The target is a bacterial DUF3764 domain-containing protein, or one domain of it: MRLLMNAELSKTYADWKKVYDGHKWARDEANMKEILVGWCEEDQRIHVCFEVESMEVMEKFMEKHAEVIASSGHKQETTVVKILSDS

The starting binder is an antibody Fv: VH: QVQLVESGGGVVRPGRSLRLSCAASGFSMIFYTFNWVRQAPGKGLEWVAYISMDSKTKYYRDSVKGRFTISRDDSKNTLYLQMNSLRTEDTAVYYCARAFALWLPRGTPYQLLSVWGLGTTVTVSS VL: DIVMTQSPLSLSVTPGEPASISCRSSQSLLNSLGDNYLDWYLQKPGHSPQLLIYLASKRYSGVPDRFSGSGSGTEYTLKISRVEAEDVGVYYCMQQYEWPLTFGQGTKLEIK

Predicted structure:
């Protein structure tokens, strides 16, 4: 399934992106494939799309890596997640 | 270890108040929504209340609206249910449930209710 | 409110035999993306509920593959291919399509 996420940051996108890029090993371990990642100037939010096996893969990832995600500047309480069609 | 533990249940007379607490451990509450679900003796499960991640959205079943207030303190990793004007029909085991939620345009988030507490018993009798 | 109706309300099964539990909703639980907003829970005797199936057909982590969910719209089924002693308890369906969230009345599974 494809999950589209967006959220506010408490840090710059560049600072967030450094933590995000350094955390690729964790996404690979969870078999989470990046489809896109970027900053949206219009809404002032990050937008990230992953291909994941299930919702619970995303749940377990967020649970396991909550400290790294918090240190990235991701404002977790602002997160919106949508399920997308495959194409 | 991910765990939820409810407390604050007891035996009270009708018209009294109780405050339930749900202590979270092994995870941070900040990315999750929460629900209270109750079960009267010998009966089925009944949803009671919901609170969003940012605490700005709350929903209640009609029979408790205006009497119960759900709240959360993410810095203390604790969920609350303030129960005022208790009635005999509020007698139940009360569970808190953590949910991973998807934002949906229909106004109901789809919640993966994957973690449940142990329950705390509320008895309202004269 | 969406009314959830389970059938049967009680089921007695010989170990190793299959079991099937039905859940009917008073309205469709199917969204425009083809997802069915229906979960299944098991409450074992003396325990809190545990999630078995979400989105009508997806098994939660650690749930044995003898459990399967199916259905769409207003009709949903939980199947256990071979009942084991540990499967004893009360099974609930729950809809998440709209507020208030509502459960079925429960189906008690017992071993014969």
């Amino acid at each position: 399934m494809r999950l589209l996420m967006n959220a506010e940051l408490s840090k710059t996108y560049a600072d967030w992106k450094k933590v995000y890029d350094g955390h690729k090993w964790a996404r690979d371990e969870a078999n989470m494939k990046e489809i896109l990642v970027g900053w949206c100037e219009e809404d002032q939010r990050i937008h990230v799309c992953f291909e994941v096996e299930s919702m619970e893969v995303m749940e377990k990832f967020m649970e396991k890596h909550a400290e790294v995600i918090a240190s990235s500047g991701h404002k977790q309480e602002t997160t919106v997640v949508k399920i997308l069609s495959d194409s | 270890q991910v765990q939820l533990v409810e407390s604050g249940g007891g035996v009270v007379r009708p018209g009294r108040s109780l405050r339930l607490s749900c202590a979270a451990s092994g995870f941070s509450m900040i990315f999750y929504t929460f629900n209270w679900v109750r079960q009267a003796p010998g009966k089925g499960l009944e949803w009671v209340a919901y609170i969003s991640m940012d605490s700005k959205t709350k929903y209640y079943r009609d029979s408790v609206k205006g009497r119960f207030t759900i709240s959360r303190d993410d810095s203390k990793n604790t969920l609350y249910l303030q129960m005022n004007s208790l009635r005999t029909e509020d007698t139940a085991v009360y569970y808190c449930a953590r949910a991973f939620a998807l934002w949906l345009p229909r106004g109901t988030p789809y919640q993966l209710l994957s973690v449940w507490g142990l329950g705390t018993t509320v008895t309202v009798s004269s | 409110d969406i009314v959830m109706t389970q059938s049967p309300l009680s089921l007695s099964v010989t170990p190793g035999e299959p079991a099937s539990i039905s859940c009917r909703s008073s309205q469709s639980l199917l969204n425009s993306l083809g997802d069915n907003y229906l979960d299944w829970y098991l409450q074992k005797p003396g325990h809190s509920p545990q999630l078995l199936i979400y989105l009508a057909s997806k098994r939660y982590s650690g749930v044995p593959d003898r459990f399967s969910g199916s259905g769409s719209g207003t009709e949903y089924t939980l199947k256990i291919s071979r009942v084991e002693a540990e499967d004893v308890g009360v099974y609930y369906c729950m809809q998440q399509y709209e507020w208030p969230l509502t459960f079925g009345q429960g189906t008690k599974l017992e071993i014969k």

The site combines a target helix, bearing both methionines (Met55, Met58, Met62) and charges (Glu56, Glu59, Lys60, Glu63), with a polar patch at Gln76 and Glu77 and a strand from Val80 to Ile83. CDR-H3 spans the helix and strand, CDR-H1 and CDR-H2 reach the polar patch, and CDR-L2 meets the charged part of the helix.

Binder residues are always marked VH or VL, and unmarked residues belong to the target. Numbering is sequential along each chain and follows no antibody scheme. All structures and effects on binding are computed predictions, not measurements. Each candidate makes one change to the baseline, the best design so far.

The first candidate, VH Ile30→Val, is expected to help greatly and becomes the baseline. Isoleucine at this CDR-H1 position rests against Gln76 and Glu77, whereas valine, one carbon smaller, keeps only Gln76. The gains come next door: VH Phe31 reaches Ile69 and His74, and VH Tyr32 forms a hydrogen bond to the backbone of Glu63. The smaller side chain may let the loop settle more favorably.

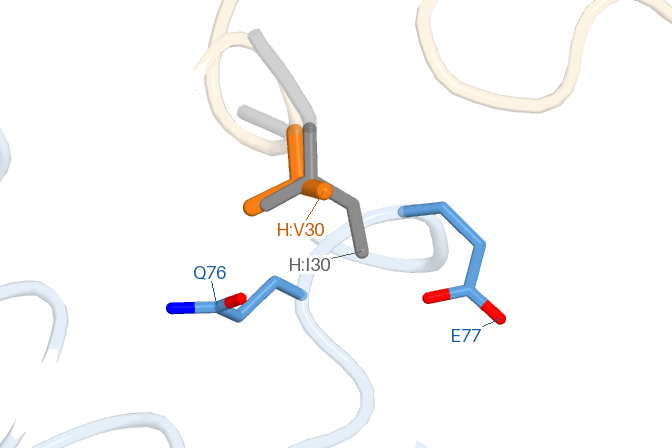
VH Ile30→Val beside Gln76 and Glu77, with the old side chain gray, the new one orange and target residues blue. The close-ups each come from a single predicted structure, whose polar contacts are dashed; some don't hold up in repeat predictions, and the text doesn't count them.

VL Tyr60→Phe, in CDR-L2, is expected to hurt badly, so tyrosine stays. It lies against Glu56 and hydrogen-bonds to Glu59 and Lys60, while the phenylalanine candidate has no reliable bound model. Because this change keeps the ring and removes only the hydroxyl, those hydrogen bonds are the likely reason tyrosine is preferred.

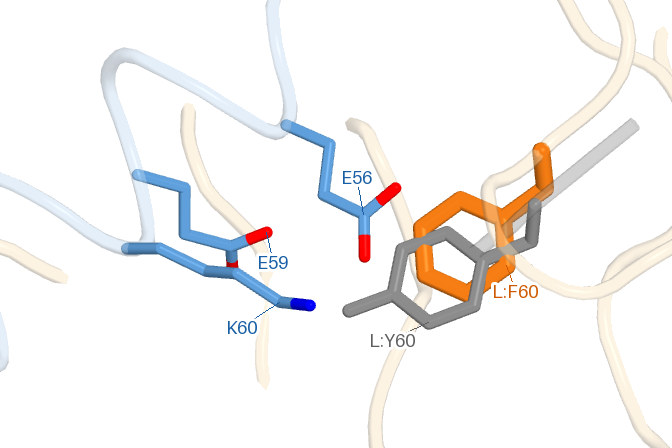
VL Tyr60→Phe with Glu56, Glu59 and Lys60.

With VH Arg98→Tyr, at the base of CDR-H3, binding is expected to suffer severely, and the change is dropped. Arginine forms salt bridges with Glu59 and Glu63, which apparently outweigh the like charge of nearby Lys60. Neutral tyrosine cannot replace these bridges, and the complex can no longer be predicted with confidence.

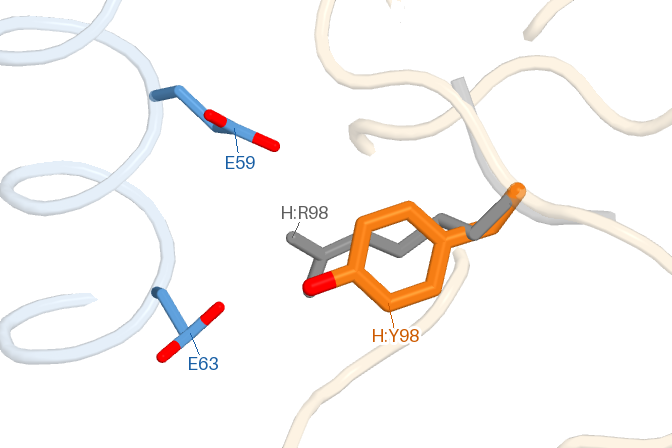
VH Arg98→Tyr laid onto the baseline pose, near Glu59 and Glu63.

In CDR-H2, VH Met53→Gly is expected to hurt and is set aside. Methionine contacts Glu77 and Thr79, but glycine only grazes Glu77. Elsewhere, VH Phe31 loses His74 and VL Tyr54 loses a hydrogen bond to Glu56. Removing the side chain probably leaves this edge of the site less well covered and may loosen the loop.

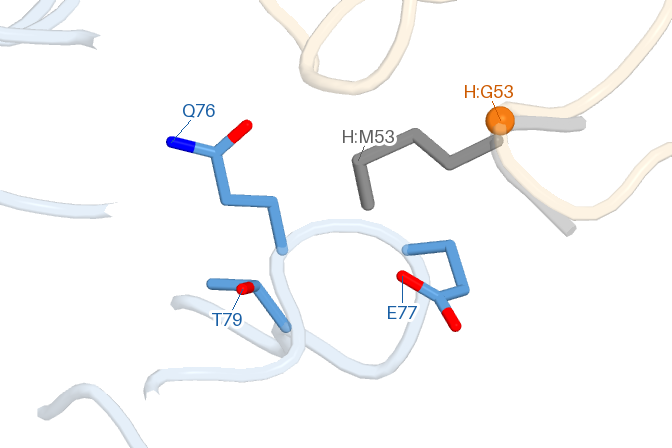
VH Met53→Gly with Gln76, Glu77 and Thr79.

The next candidate carries VH Leu102→Asp, which is expected to hurt greatly. This CDR-H3 leucine sits against Met55, Val81 and Ile83, a hydrophobic patch shared by the helix and strand. Aspartate yields no dependable pose, plausibly because a charge buried there would lose its water without gaining a partner. Leucine is retained.

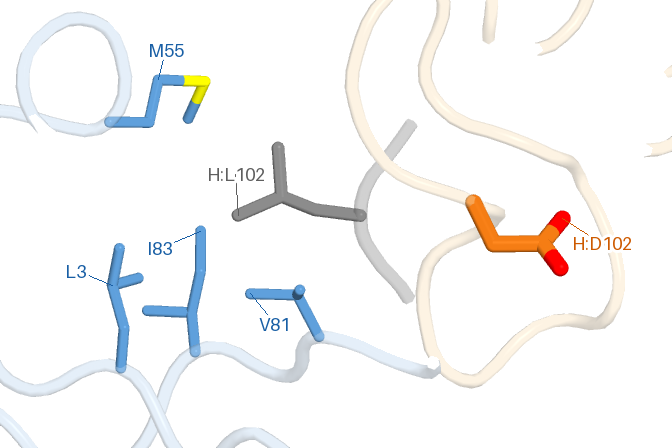
VH Leu102→Asp laid onto the baseline pose, among Leu3, Met55, Val81 and Ile83.

VH Phe31→Leu is expected to hurt, leaving the baseline as it is. The CDR-H1 ring touches Met62, Ala66, Ile69, His74 and Gln76, while leucine reaches Met62, Glu63 and Gln76. Its neighbor VH Tyr32 trades hydrogen bonds to the backbone of Glu59 and Glu63 for other contacts with those residues, and framework residue VH Val2 leaves Glu63. The ring thus seems to position the loop as well as cover the target.

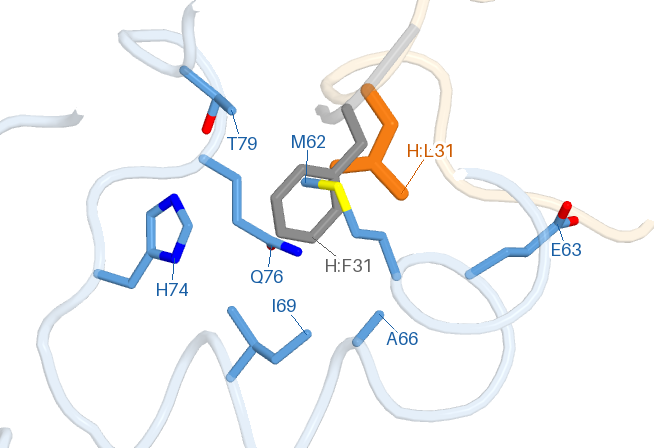
VH Phe31→Leu with surrounding residues including Met62, Ala66, Ile69, His74 and Gln76.

One position earlier, VH Val30→Arg is expected to hurt severely and is not kept. Valine makes a compact contact with Gln76, whereas the arginine candidate cannot be placed on the target with confidence. Since valine also outperforms isoleucine, limited room is a reasonable explanation, although the added charge could contribute.

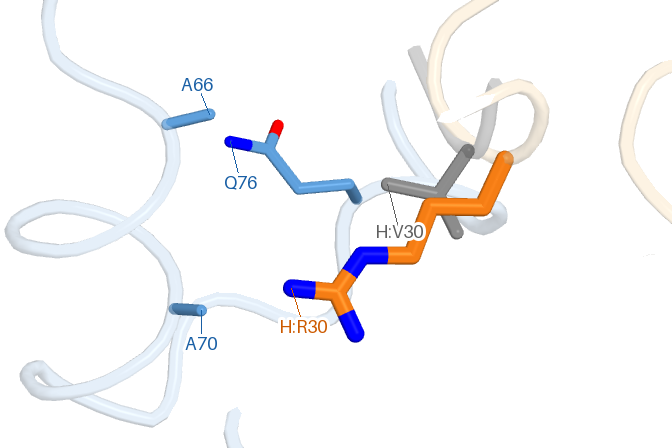
VH Val30→Arg near Ala66, Ala70 and Gln76.

For VH Ser114→His, in CDR-H3, the expectation is a large loss, so serine remains. Its small hydroxyl hydrogen-bonds to Glu59, a residue also engaged by VH Arg98 and VL Tyr60. No trustworthy pose emerges with histidine, whose ring may be unable to fit into this polar network.

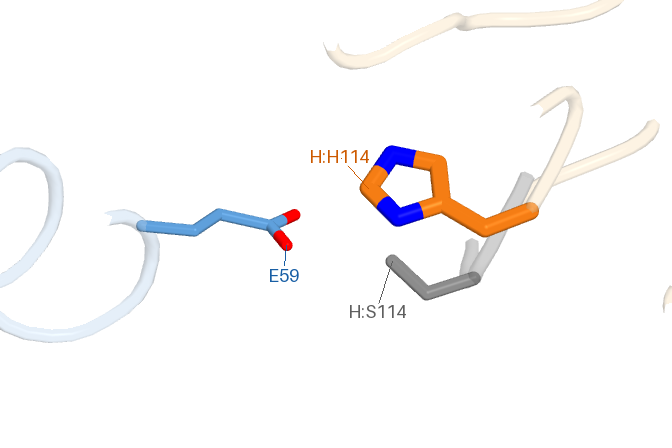
VH Ser114→His beside Glu59.

VH Met53→Gln is expected to help and joins VH Val30 in the baseline. Glutamine has roughly the reach of methionine and preserves the contact with Glu77, but replaces packing against Thr79 with a hydrogen bond to its backbone. Meanwhile VH Phe100 gains Met55, and VH Phe31 gives up Ala66, Ile69 and His74. An amide may suit this polar edge well enough to offset those losses.

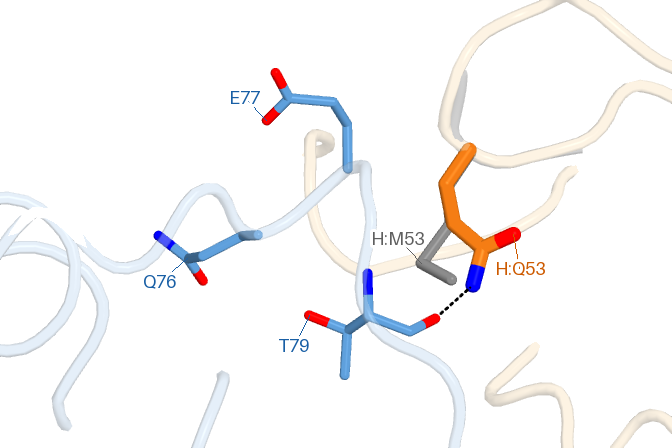
VH Met53→Gln with Gln76, Glu77 and Thr79.

Against this new baseline, VH Ser114→Asp is expected to hurt badly and is discarded. Serine can donate a hydrogen bond to Glu59, whereas aspartate would face it with another negative charge. Repulsion is a likely reason that the predicted complex becomes unreliable. Together with histidine, this suggests that polarity alone is not enough here.

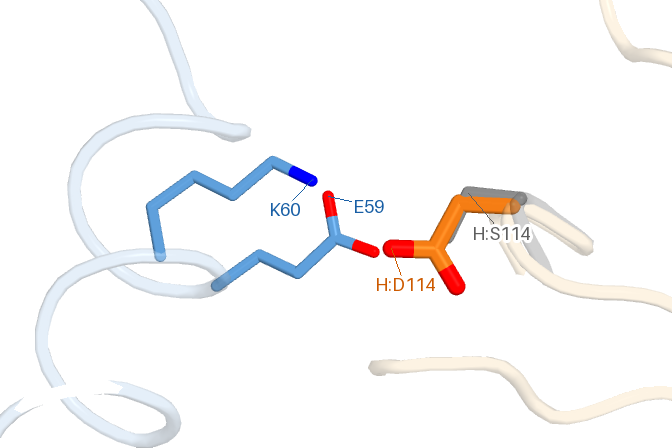
VH Ser114→Asp laid onto the baseline pose, near Glu59 and Lys60.

VH Phe31→Leu, now in the presence of VH Gln53, is expected to hurt greatly, and phenylalanine again stays. The ring contacts Met62 and Thr79 in this baseline, while leucine contacts Met62 and Gln76. Despite some new packing elsewhere, VH Tyr32 once more loses its hydrogen bonds to the helix backbone, and VH Val2 loses Glu63. The repeated pattern supports a role for the ring in seating its neighbors.

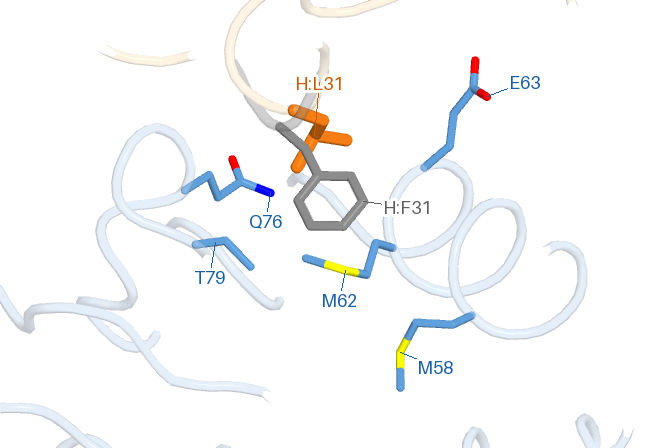
VH Phe31→Leu with Met58, Met62, Glu63, Gln76 and Thr79.

In CDR-H3, VH Phe100→Ile is expected to do serious harm and is rejected. Phenylalanine spans Met55, Met58, Glu59 and Val81, but with isoleucine the binding geometry is uncertain. Both are hydrophobic, so shape is the probable cause: a shorter, branched side chain is a poor substitute for a broad, flat ring.

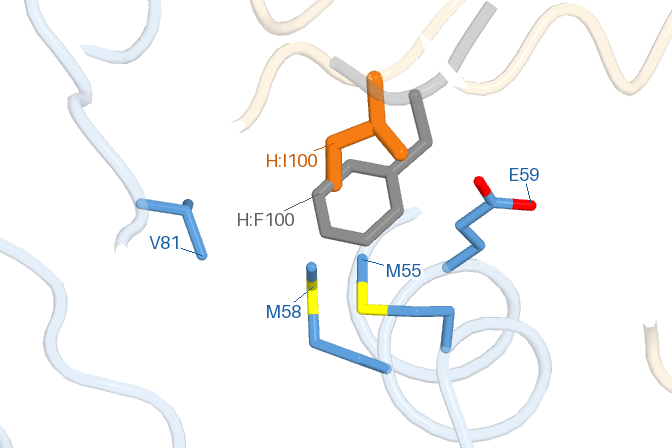
VH Phe100→Ile among Met55, Met58, Glu59 and Val81.

Farther along that loop, VH Tyr110→Met is expected to hurt severely, so the baseline holds. Tyrosine only brushes Met55, while methionine packs against both Met55 and Ile83, so the local contacts do not explain the result. A shift in the wider interface might: VH Tyr32 exchanges its hydrogen bonds to the helix backbone for other contacts, and VH Val2 parts from Glu63.

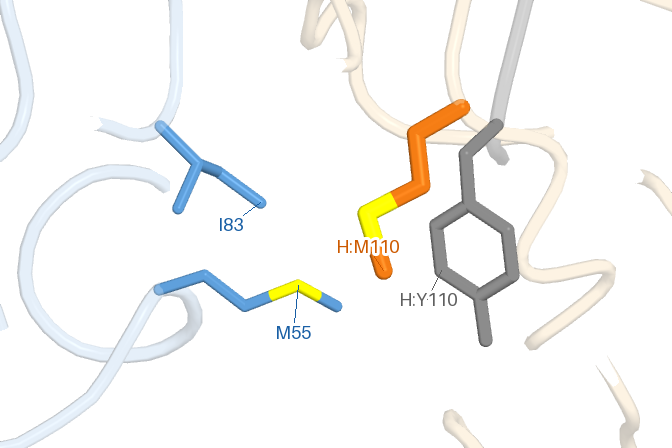
VH Tyr110→Met beside Met55 and Ile83.

The candidate with VH Tyr32→Lys, in CDR-H1, is expected to bind far less well and is not carried forward. Tyrosine hydrogen-bonds to the backbone of Glu59 and Glu63, and lysine gives no convincing bound structure. A positive charge might seem a natural match for these glutamates, but bonding to their backbone probably depends on a hydroxyl held in place by a rigid ring.

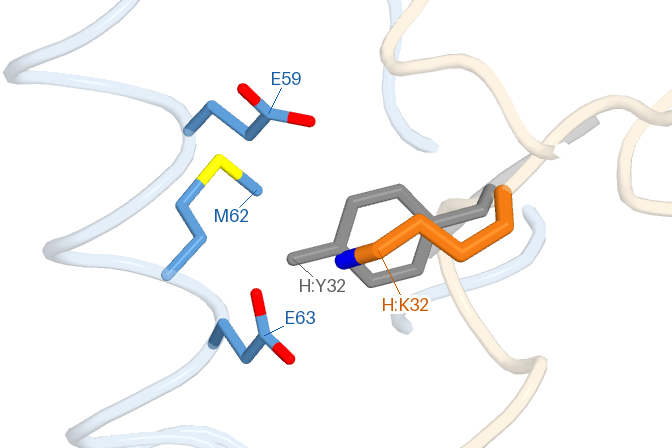
VH Tyr32→Lys with Glu59, Met62 and Glu63.

Back in CDR-L2, VL Tyr60→Val is expected to hurt greatly and is dropped. Tyrosine lies against Glu56 and Glu59 and hydrogen-bonds to Glu59 and Lys60, whereas valine scarcely reaches Glu56. VH Tyr32 also loses its hold on the helix backbone. Valine lacks the hydroxyl, as phenylalanine does, which reinforces the case for those polar contacts.

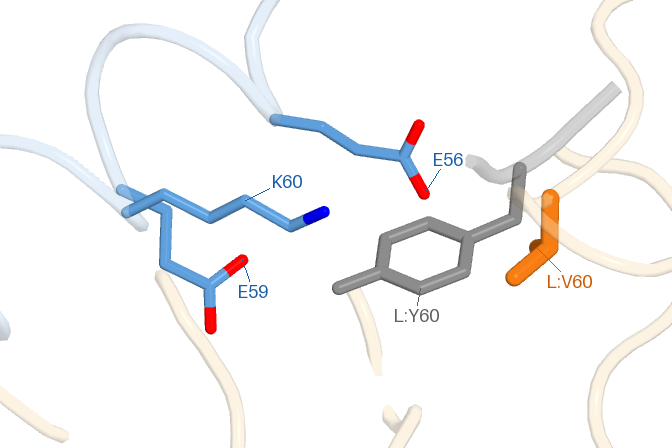
VL Tyr60→Val with Glu56, Glu59 and Lys60.

VH Thr57→Glu, in CDR-H2, is expected to hurt badly, so threonine is kept. Neither side chain makes lasting contact with the target. Elsewhere, VH Tyr32 loses its bond to the Glu59 backbone and VH Phe100 loses Met55, while VH Phe31 gains Ala66 and Gln76. These mixed shifts offer no clear explanation for so large an effect.

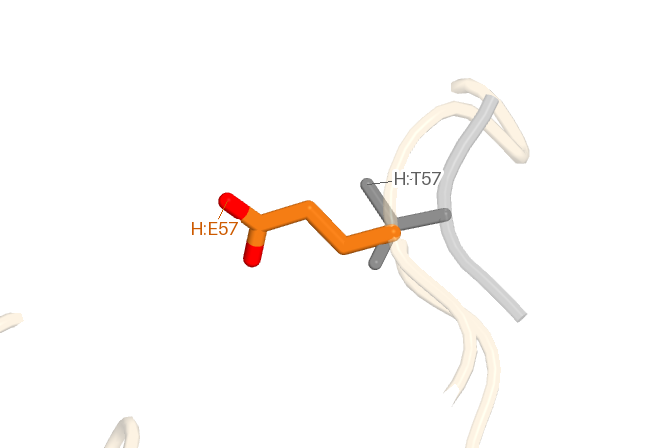
VH Thr57→Glu, with no target residue close enough to draw.

VH Pro109→Leu, in CDR-H3, is expected to help and enters the baseline. Neither residue touches the target consistently. However, VH Trp103, already paired backbone to backbone with Val81, adds a similar hydrogen bond with Ile83. Proline restricts backbone geometry, so replacing it may let the loop align better with the target strand.

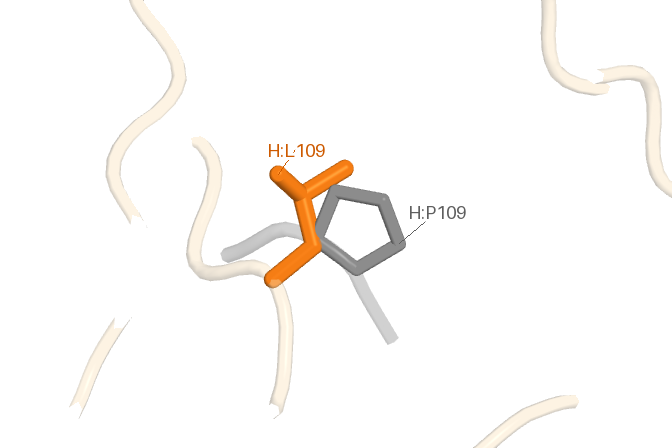
VH Pro109→Leu, with no target residue near enough to show.

The best design overall carries VH Ile30→Val + VH Met53→Gln + VH Pro109→Leu. Its interface is modelled with confidence, and it is expected to bind far better than the starting Fv.

Its sequence is: VH: QVQLVESGGGVVRPGRSLRLSCAASGFSMVFYTFNWVRQAPGKGLEWVAYISQDSKTKYYRDSVKGRFTISRDDSKNTLYLQMNSLRTEDTAVYYCARAFALWLPRGTLYQLLSVWGLGTTVTVSS VL: DIVMTQSPLSLSVTPGEPASISCRSSQSLLNSLGDNYLDWYLQKPGHSPQLLIYLASKRYSGVPDRFSGSGSGTEYTLKISRVEAEDVGVYYCMQQYEWPLTFGQGTKLEIK

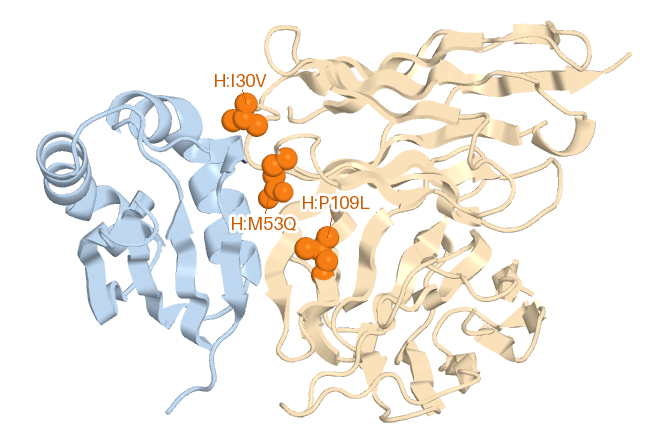
The whole final complex, with the target pale blue, the binder pale orange and side chains that differ from the start as orange spheres.

For this target, the predictions favor a hydrophobic center flanked by precisely placed polar groups. The center takes an aromatic ring at VH Phe100 and an aliphatic side chain at VH Leu102, together covering Met55, Met58, Val81 and Ile83. Beside them, the backbone of VH Trp103 pairs with the target strand, more fully when VH position 109 is leucine instead of proline.

On the charged face of the helix, the favored partners converge on Glu59: the positive charge of VH Arg98, the small hydroxyl of VH Ser114, and the ring-borne hydroxyls of VH Tyr32 and VL Tyr60. Toward the polar patch, the models prefer compact VH Val30, aromatic VH Phe31 against Met62, and the long, neutral amide of VH Gln53 against Glu77.

The predictions argue against putting a negative charge on the hydrophobic patch or beside Glu59, enlarging VH Val30 or VH Ser114, stripping the side chain from VH position 53, or replacing the interface rings with nonaromatic side chains. They also favor keeping VH Thr57 and VH Tyr110, since a residue with little direct contact is not necessarily free to change.